Target, a bacterial DUF448 domain-containing protein: MSFARPSARAVHVPMRTCVGCRRRAPAAELLRVHRAGDGVLALGAGPGRGAWLCGEPSTLTCFDQAVRRRALARTLRAALSATELAELRATLEGRRLGGPTPEETKA

Starting binder, a nanobody: QVQLQESGGGLVQPGGSLRLSCAASGDISGIYLAGWYRQSPGKQRELVATITVGGSTKHVYSVKGRFTISRENAKNAWYLQMNSLKPEDTGVYYCHAFEVDGGESWGQGTQVTVSS

A model of the two together, with the target as the first chain:
């Protein structure tokens, strides 16, 4: 009997599904939306349920599709107001994962 | 249900200006995103610009620097100021509203014609 063993299997990569377009991807390629402890919508790591969205360039398209599908409110288990959605959308629009494109900066 | 009414279209020479207006009525409390789309003959309707209820704007590249979307919350209206108009801007312009419950509303459209 050989005591040699194969090397450990590849590290598990957490997979998540975009709530807009339903693409599965590694969590590191997606943006996470959650409610923080004070009830405010936030991006990134944090407690509680998360909703996952594609990163750039599809972020806003997937966000609007998630609203169209009612998937964002359902995943977060919360009603979302027009103001909350508008603020989140503006934050997503201003945020860049890989830096700005030359044509999206306004004077 | 949200009702949208456009106005301000017309015939203008190249290099000219027009201002489109969209008035929203009905149950408008759910609108989080408003915008303008356009459709040239034989083409699909395309986005021109969006504005959130909080005032954040985005314009497609082909109109950036020439068109400006704006919003007047007290009147439940948004506008498209179109400067330096070109013949390729010719088309029917539609206002659009997107609601928190996934609902969308469209105006009936206003014709913009840029021609000598």

The site spans two helical stretches of the target, Leu60 to Arg68 and Ala82 to Ala90, plus the loop residues Arg70, Leu80 and Ser81. It mixes nonpolar side chains with charged ones, and the nanobody meets it with all three CDR loops. Numbering is sequential along each chain, not by an antibody scheme. Every structure and outcome here is computed, not measured. Each candidate is compared with the parent sequence, the best design up to that point.

## Position 56

The binder's Ser56, in CDR2, grazes the target's Ala90 and Glu93. What does the negative charge of S56D do?

Predicted affinity is essentially unchanged, and the parent stays. Asp56 rests against Ala90, apparently to little benefit.

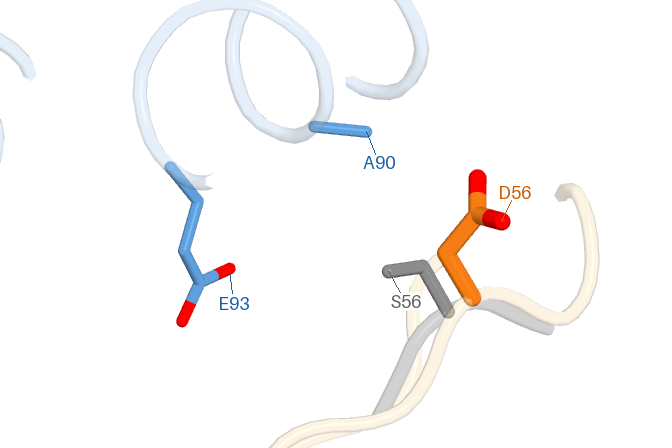
S56D beside target Ala90 and Glu93, with the old side chain gray, the new one orange and target residues blue. Each close-up shows one of several predicted models, with close polar atoms joined by dashes; the text goes by what most predictions agree on, which may be fewer bonds.

## Position 32

In CDR1, Tyr32 lies against the target's Phe63, Val67, Ala82 and Leu85 and hydrogen-bonds to Asp64. Can the smaller ring of Y32H do this job?

The candidate ranks far lower, with no reliable pose. Histidine probably cannot both cover the nonpolar patch and reach Asp64.

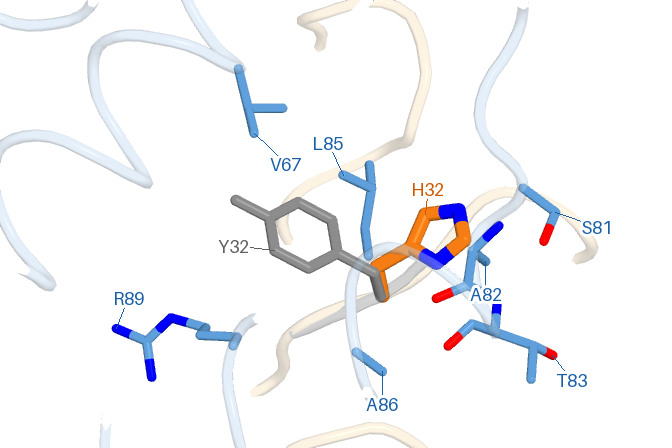
Y32H overlaid on the parent's pose, near target Val67, Ala82, Leu85 and Arg89.

## Position 102

Gly102, in CDR3, only brushes the target's Val67 and Arg68. How does G102D fare so near an arginine?

It is predicted to impair binding severely, and no convincing complex emerges. The loop may need glycine's flexibility or small size.

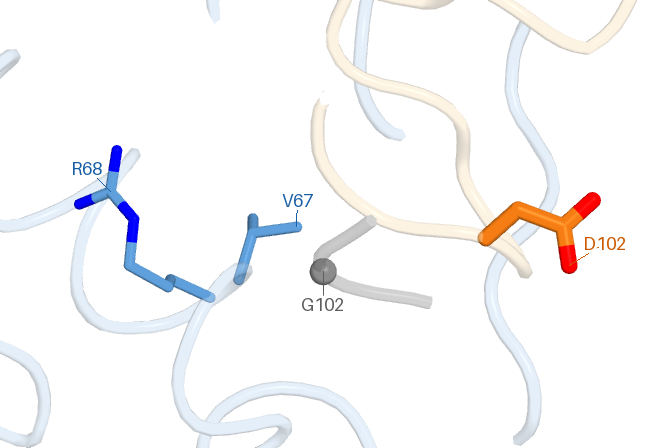
G102D overlaid on the parent's pose, beside target Val67 and Arg68.

## Positions 33 and 56

The binder's Leu33 leans on the target's Arg89, while Ser56 skims Ala90 and Glu93. What happens when L33F and S56T enlarge both?

The modelled interface deteriorates sharply, leaving the pose uncertain. The phenyl ring may crowd the interface, but neither substitution is tested alone.

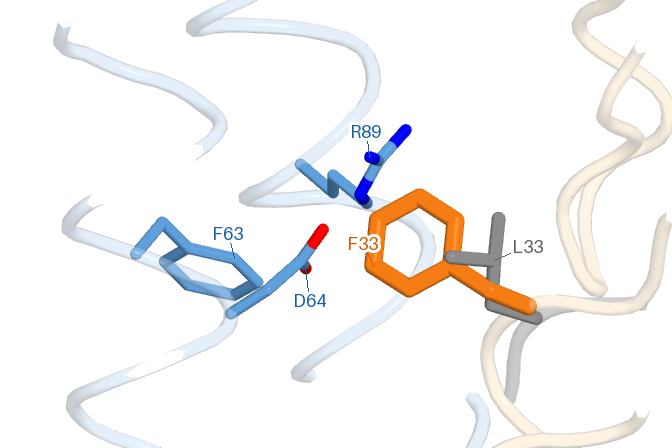
L33F overlaid on the parent's pose, near target Phe63, Asp64 and Arg89.

## Position 100

Val100, in CDR3, sits against the target's Ala82 and Leu85. Does the extra carbon of V100L suit this nonpolar spot?

The substitution is computed to be strongly unfavorable, with no dependable pose. Both residues are hydrophobic, so shape is the likely cause: leucine reaches farther and branches later.

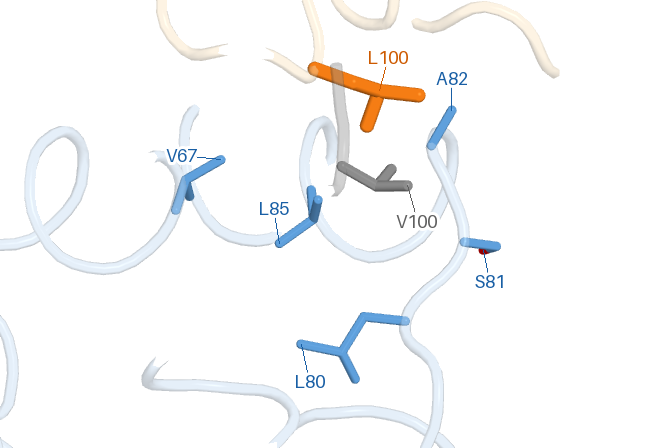
V100L among target Val67, Leu80, Ser81, Ala82 and Leu85.

## Position 54

Gly54, in CDR2, makes only glancing contact with the target's Ala86. What follows when G54I adds a branched side chain?

Predicted affinity increases, and this candidate becomes the parent. Ile54 settles against Ala86 and Glu87, probably covering helix surface that glycine leaves bare. The binder's Lys58 loses its contact with the target's Glu93.

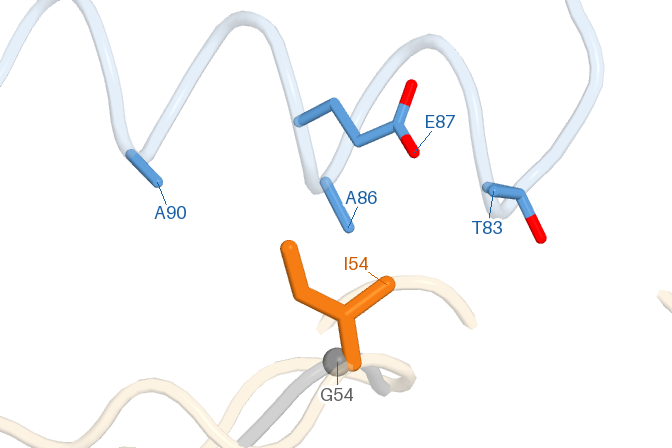
G54I beside target Thr83, Ala86, Glu87 and Ala90.

## Positions 32 and 53

The binder's Tyr32 bonds to the target's Asp64 and covers Val67, Ala82 and Leu85, and its Val53 also meets Ala82. How do Y32T and V53I work together?

They rank far below the parent, and the binder cannot be placed reliably. Threonine has a hydroxyl but lacks tyrosine's ring and reach, a plausible cause, although Ile53 may contribute.

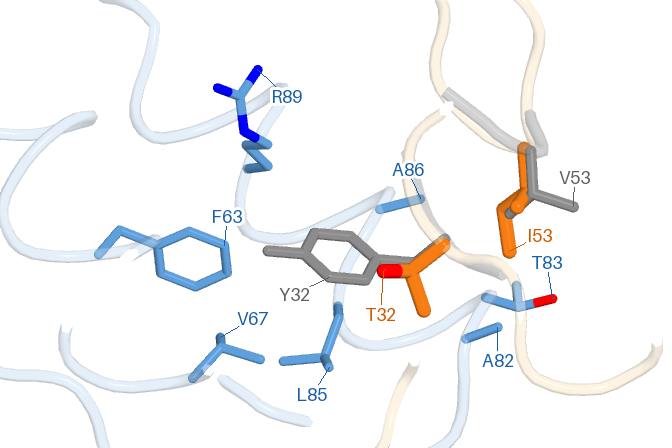
Y32T and V53I overlaid on the parent's pose, near target Phe63, Val67, Ala82 and Leu85.

## Positions 56 and 103

The binder's Ser56 grazes the target's Ala90, and Gly103 in CDR3 has no consistent contact. What comes of pairing S56D with G103T?

The pair is predicted to improve binding, and both are carried forward. Asp56 still only grazes Ala90, and Thr103 finds no regular partner, so the contacts do not explain the gain.

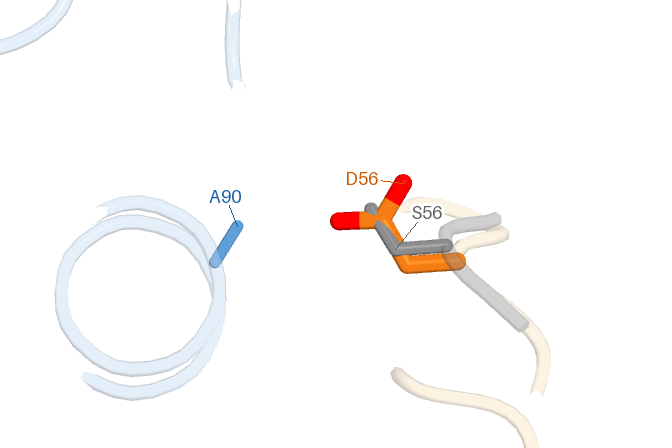
S56D beside target Ala90.

## Position 98

Phe98, in CDR3, presses against the target's Asp64, Val67 and Arg68. What is the effect of removing its side chain with F98G?

The modelled interface improves, giving a new parent. Gly98 makes no lasting contact, while the binder's Tyr32 leaves the target's Phe63 and Leu33 leaves Arg89. Lost contacts do not account for a gain; perhaps the ring fits poorly between charged residues, and its removal lets the binder resettle.

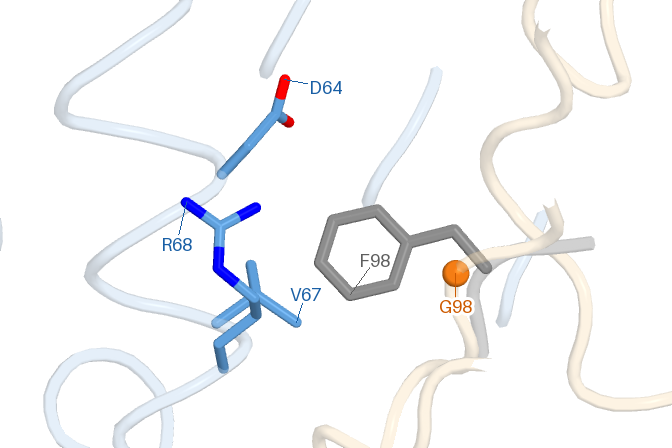
F98G beside target Asp64, Val67 and Arg68.

## Position 30

Gly30, in CDR1, lies just within reach of the target's Ala82. How does the aromatic ring of G30Y fare here?

Predicted affinity decreases steeply, and no trustworthy pose remains. Tyrosine may be too bulky, or the loop may rely on a backbone bend that glycine allows.

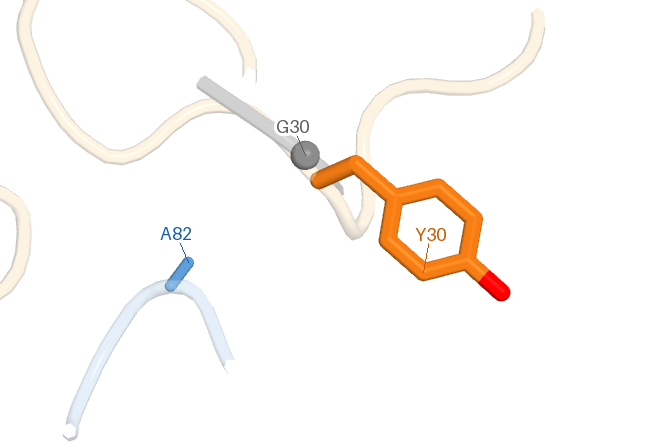
G30Y near target Ala82.

## Positions 29 and 33

The binder's Ser29 brushes the target's Ala82, and Leu33 now rests on Asp64. What do S29Y and L33D do together?

They are computed to be highly unfavorable, with the pose unresolved. Asp33 would put a negative charge beside the target's Asp64, so repulsion is plausible, though Tyr29 cannot be excluded.

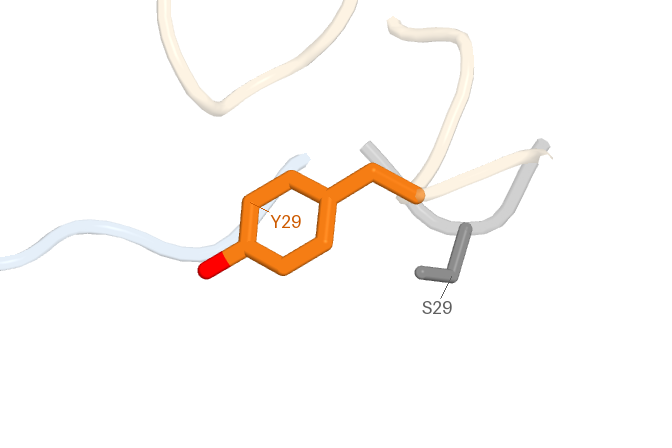
S29Y overlaid on the parent's pose, with no target residue close enough to draw.

## Position 54 again

The binder's Ile54 contacts the target's Ala86 and Glu87. Does the smaller, more polar residue of I54T change things?

The candidate ranks about level, so Ile54 stays. Thr54 keeps only Ala86, but the binder's Leu33, Thr52 and Asp56 gain contacts with the target's Arg89, Ala86 and Ala90, respectively, which may compensate.

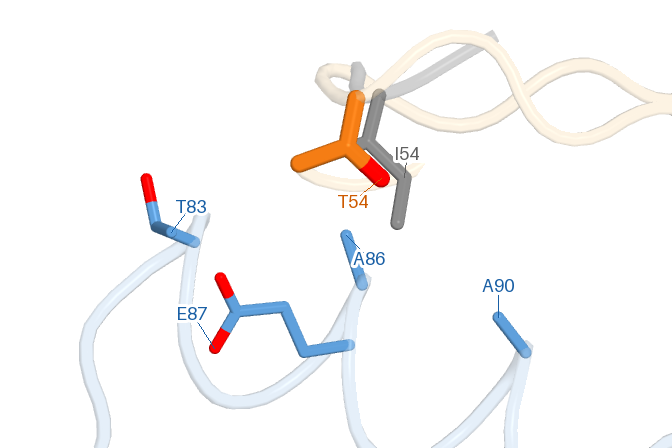
I54T beside target Thr83, Ala86, Glu87 and Ala90.

## Position 56 again

The binder's Asp56 lightly touches the target's Ala86 and Ala90. What happens when D56S restores the original serine?

The modelled interface is about as good as before, and the parent keeps Asp56. Ser56 grazes Ala90, while the binder's Leu33 and Thr52 pick up the target's Arg89 and Ala86. With the swap neutral in both directions, the earlier paired gain probably comes from G103T, perhaps through the shape of CDR3.

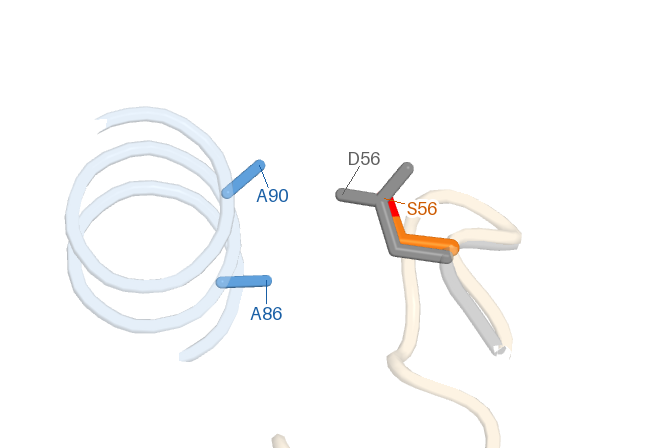
D56S beside target Ala86 and Ala90.

## Position 29

The binder's Ser29 has only marginal contact with the target's Ala82. Does the charge of S29D matter here?

Predicted affinity hardly moves, and the substitution is not kept. Asp29 is just as distant, suggesting that a small residue here has little to do with the target.

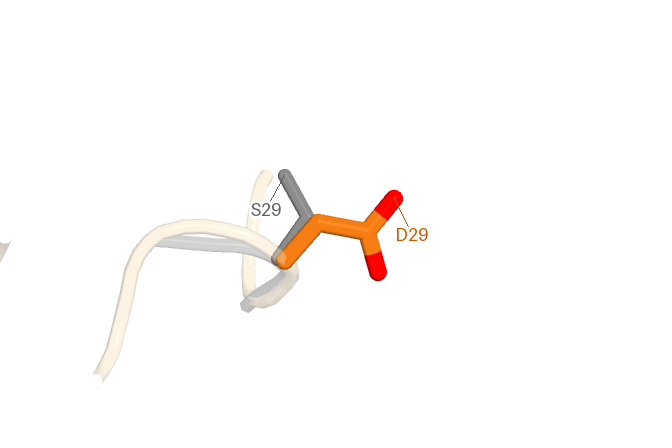
S29D, with no target residue close enough to draw.

## Positions 31 and 54

The binder's Ile31 skims the target's Ala82, while Ile54 lies on Ala86 and Glu87. How does I31F combine with I54V?

The candidate ranks lower. Phe31 still only skims Ala82 and Val54 loses Glu87, although the binder's Leu33 and Thr52 gain the target's Arg89 and Ala86. Since similarly sized threonine is tolerated at 54, Phe31 is the likelier cause, but it is not tested alone.

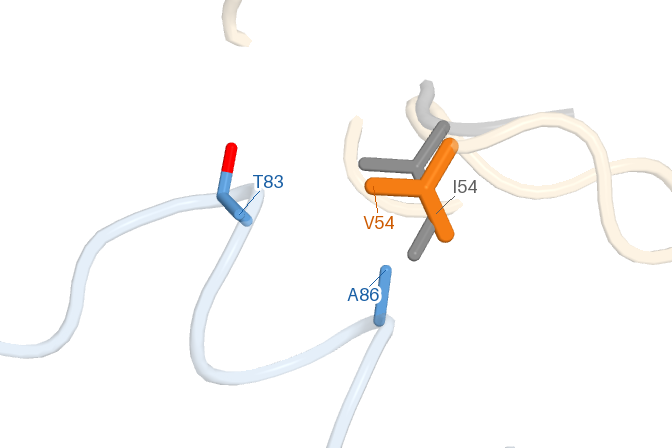
I54V beside target Thr83 and Ala86, with the parent overlaid on the new pose.

## Positions 32 and 54

The binder's Tyr32 still bonds to the target's Asp64 and covers Val67, Ala82 and Leu85, and Ile54 meets Ala86 and Glu87. What results from Y32F with I54Y?

The pair is predicted to impair binding greatly, and no credible pose is found. Phe32 lacks the hydroxyl for Asp64, and Tyr54 may be too large against the helix; either could be responsible.

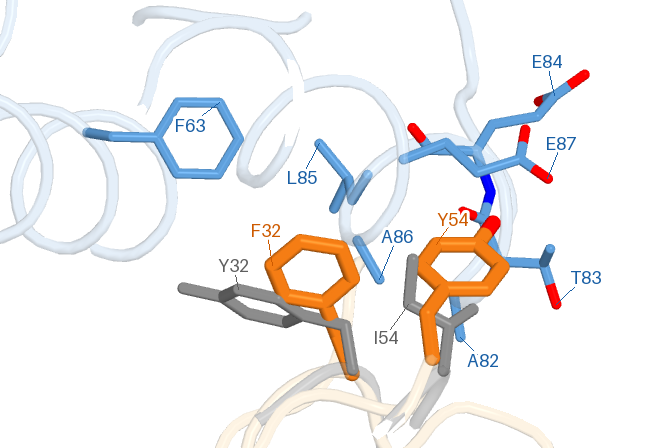
Y32F and I54Y overlaid on the parent's pose, near target Phe63, Ala82, Leu85, Ala86 and Glu87.

## What the target wants

The best design carries G54I, S56D, F98G and G103T. It ranks far above the start, with a confidently predicted interface.

Final sequence: QVQLQESGGGLVQPGGSLRLSCAASGDISGIYLAGWYRQSPGKQRELVATITVIGDTKHVYSVKGRFTISRENAKNAWYLQMNSLKPEDTGVYYCHAGEVDGTESWGQGTQVTVSS

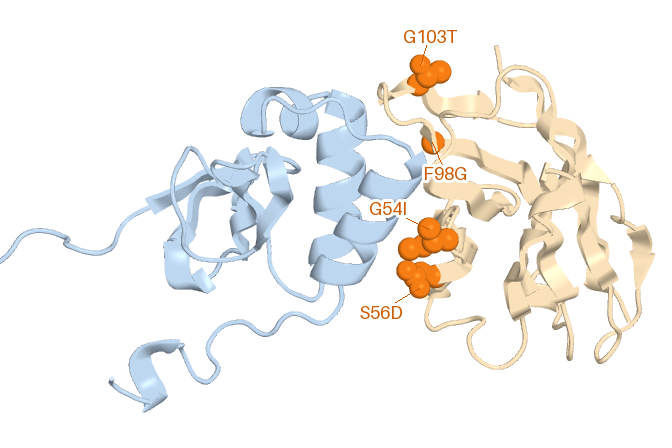
The final complex, with the target pale blue, the binder pale orange and side chains that differ from the start as orange spheres.

The predictions favor close-fitting cover for the target's Val67, Ala82 and Leu85. The binder's Tyr32 touches all three and hydrogen-bonds to Asp64, and every candidate replacing it ranks far lower. Compact Val100 meets Ala82 and Leu85, with Val53 also on Ala82.

Around this core, the models favor a modest branched residue at binder position 54, isoleucine or threonine, against the target's Ala86. The binder's Leu33 rests on the target's Asp64, Asp101 makes a backbone hydrogen bond to Arg70, and Glu104 lies against Arg68. In CDR3, glycine is preferred to phenylalanine at 98, and threonine probably helps at 103. Serine and aspartate serve about equally at 29 and 56.

The predictions argue against histidine at binder position 32, leucine at 100, tyrosine at 30 and aspartate at 102. New aromatic rings at 29, 31, 33 or 54 and an acid at 33 are also suspect, though each is seen only alongside another substitution.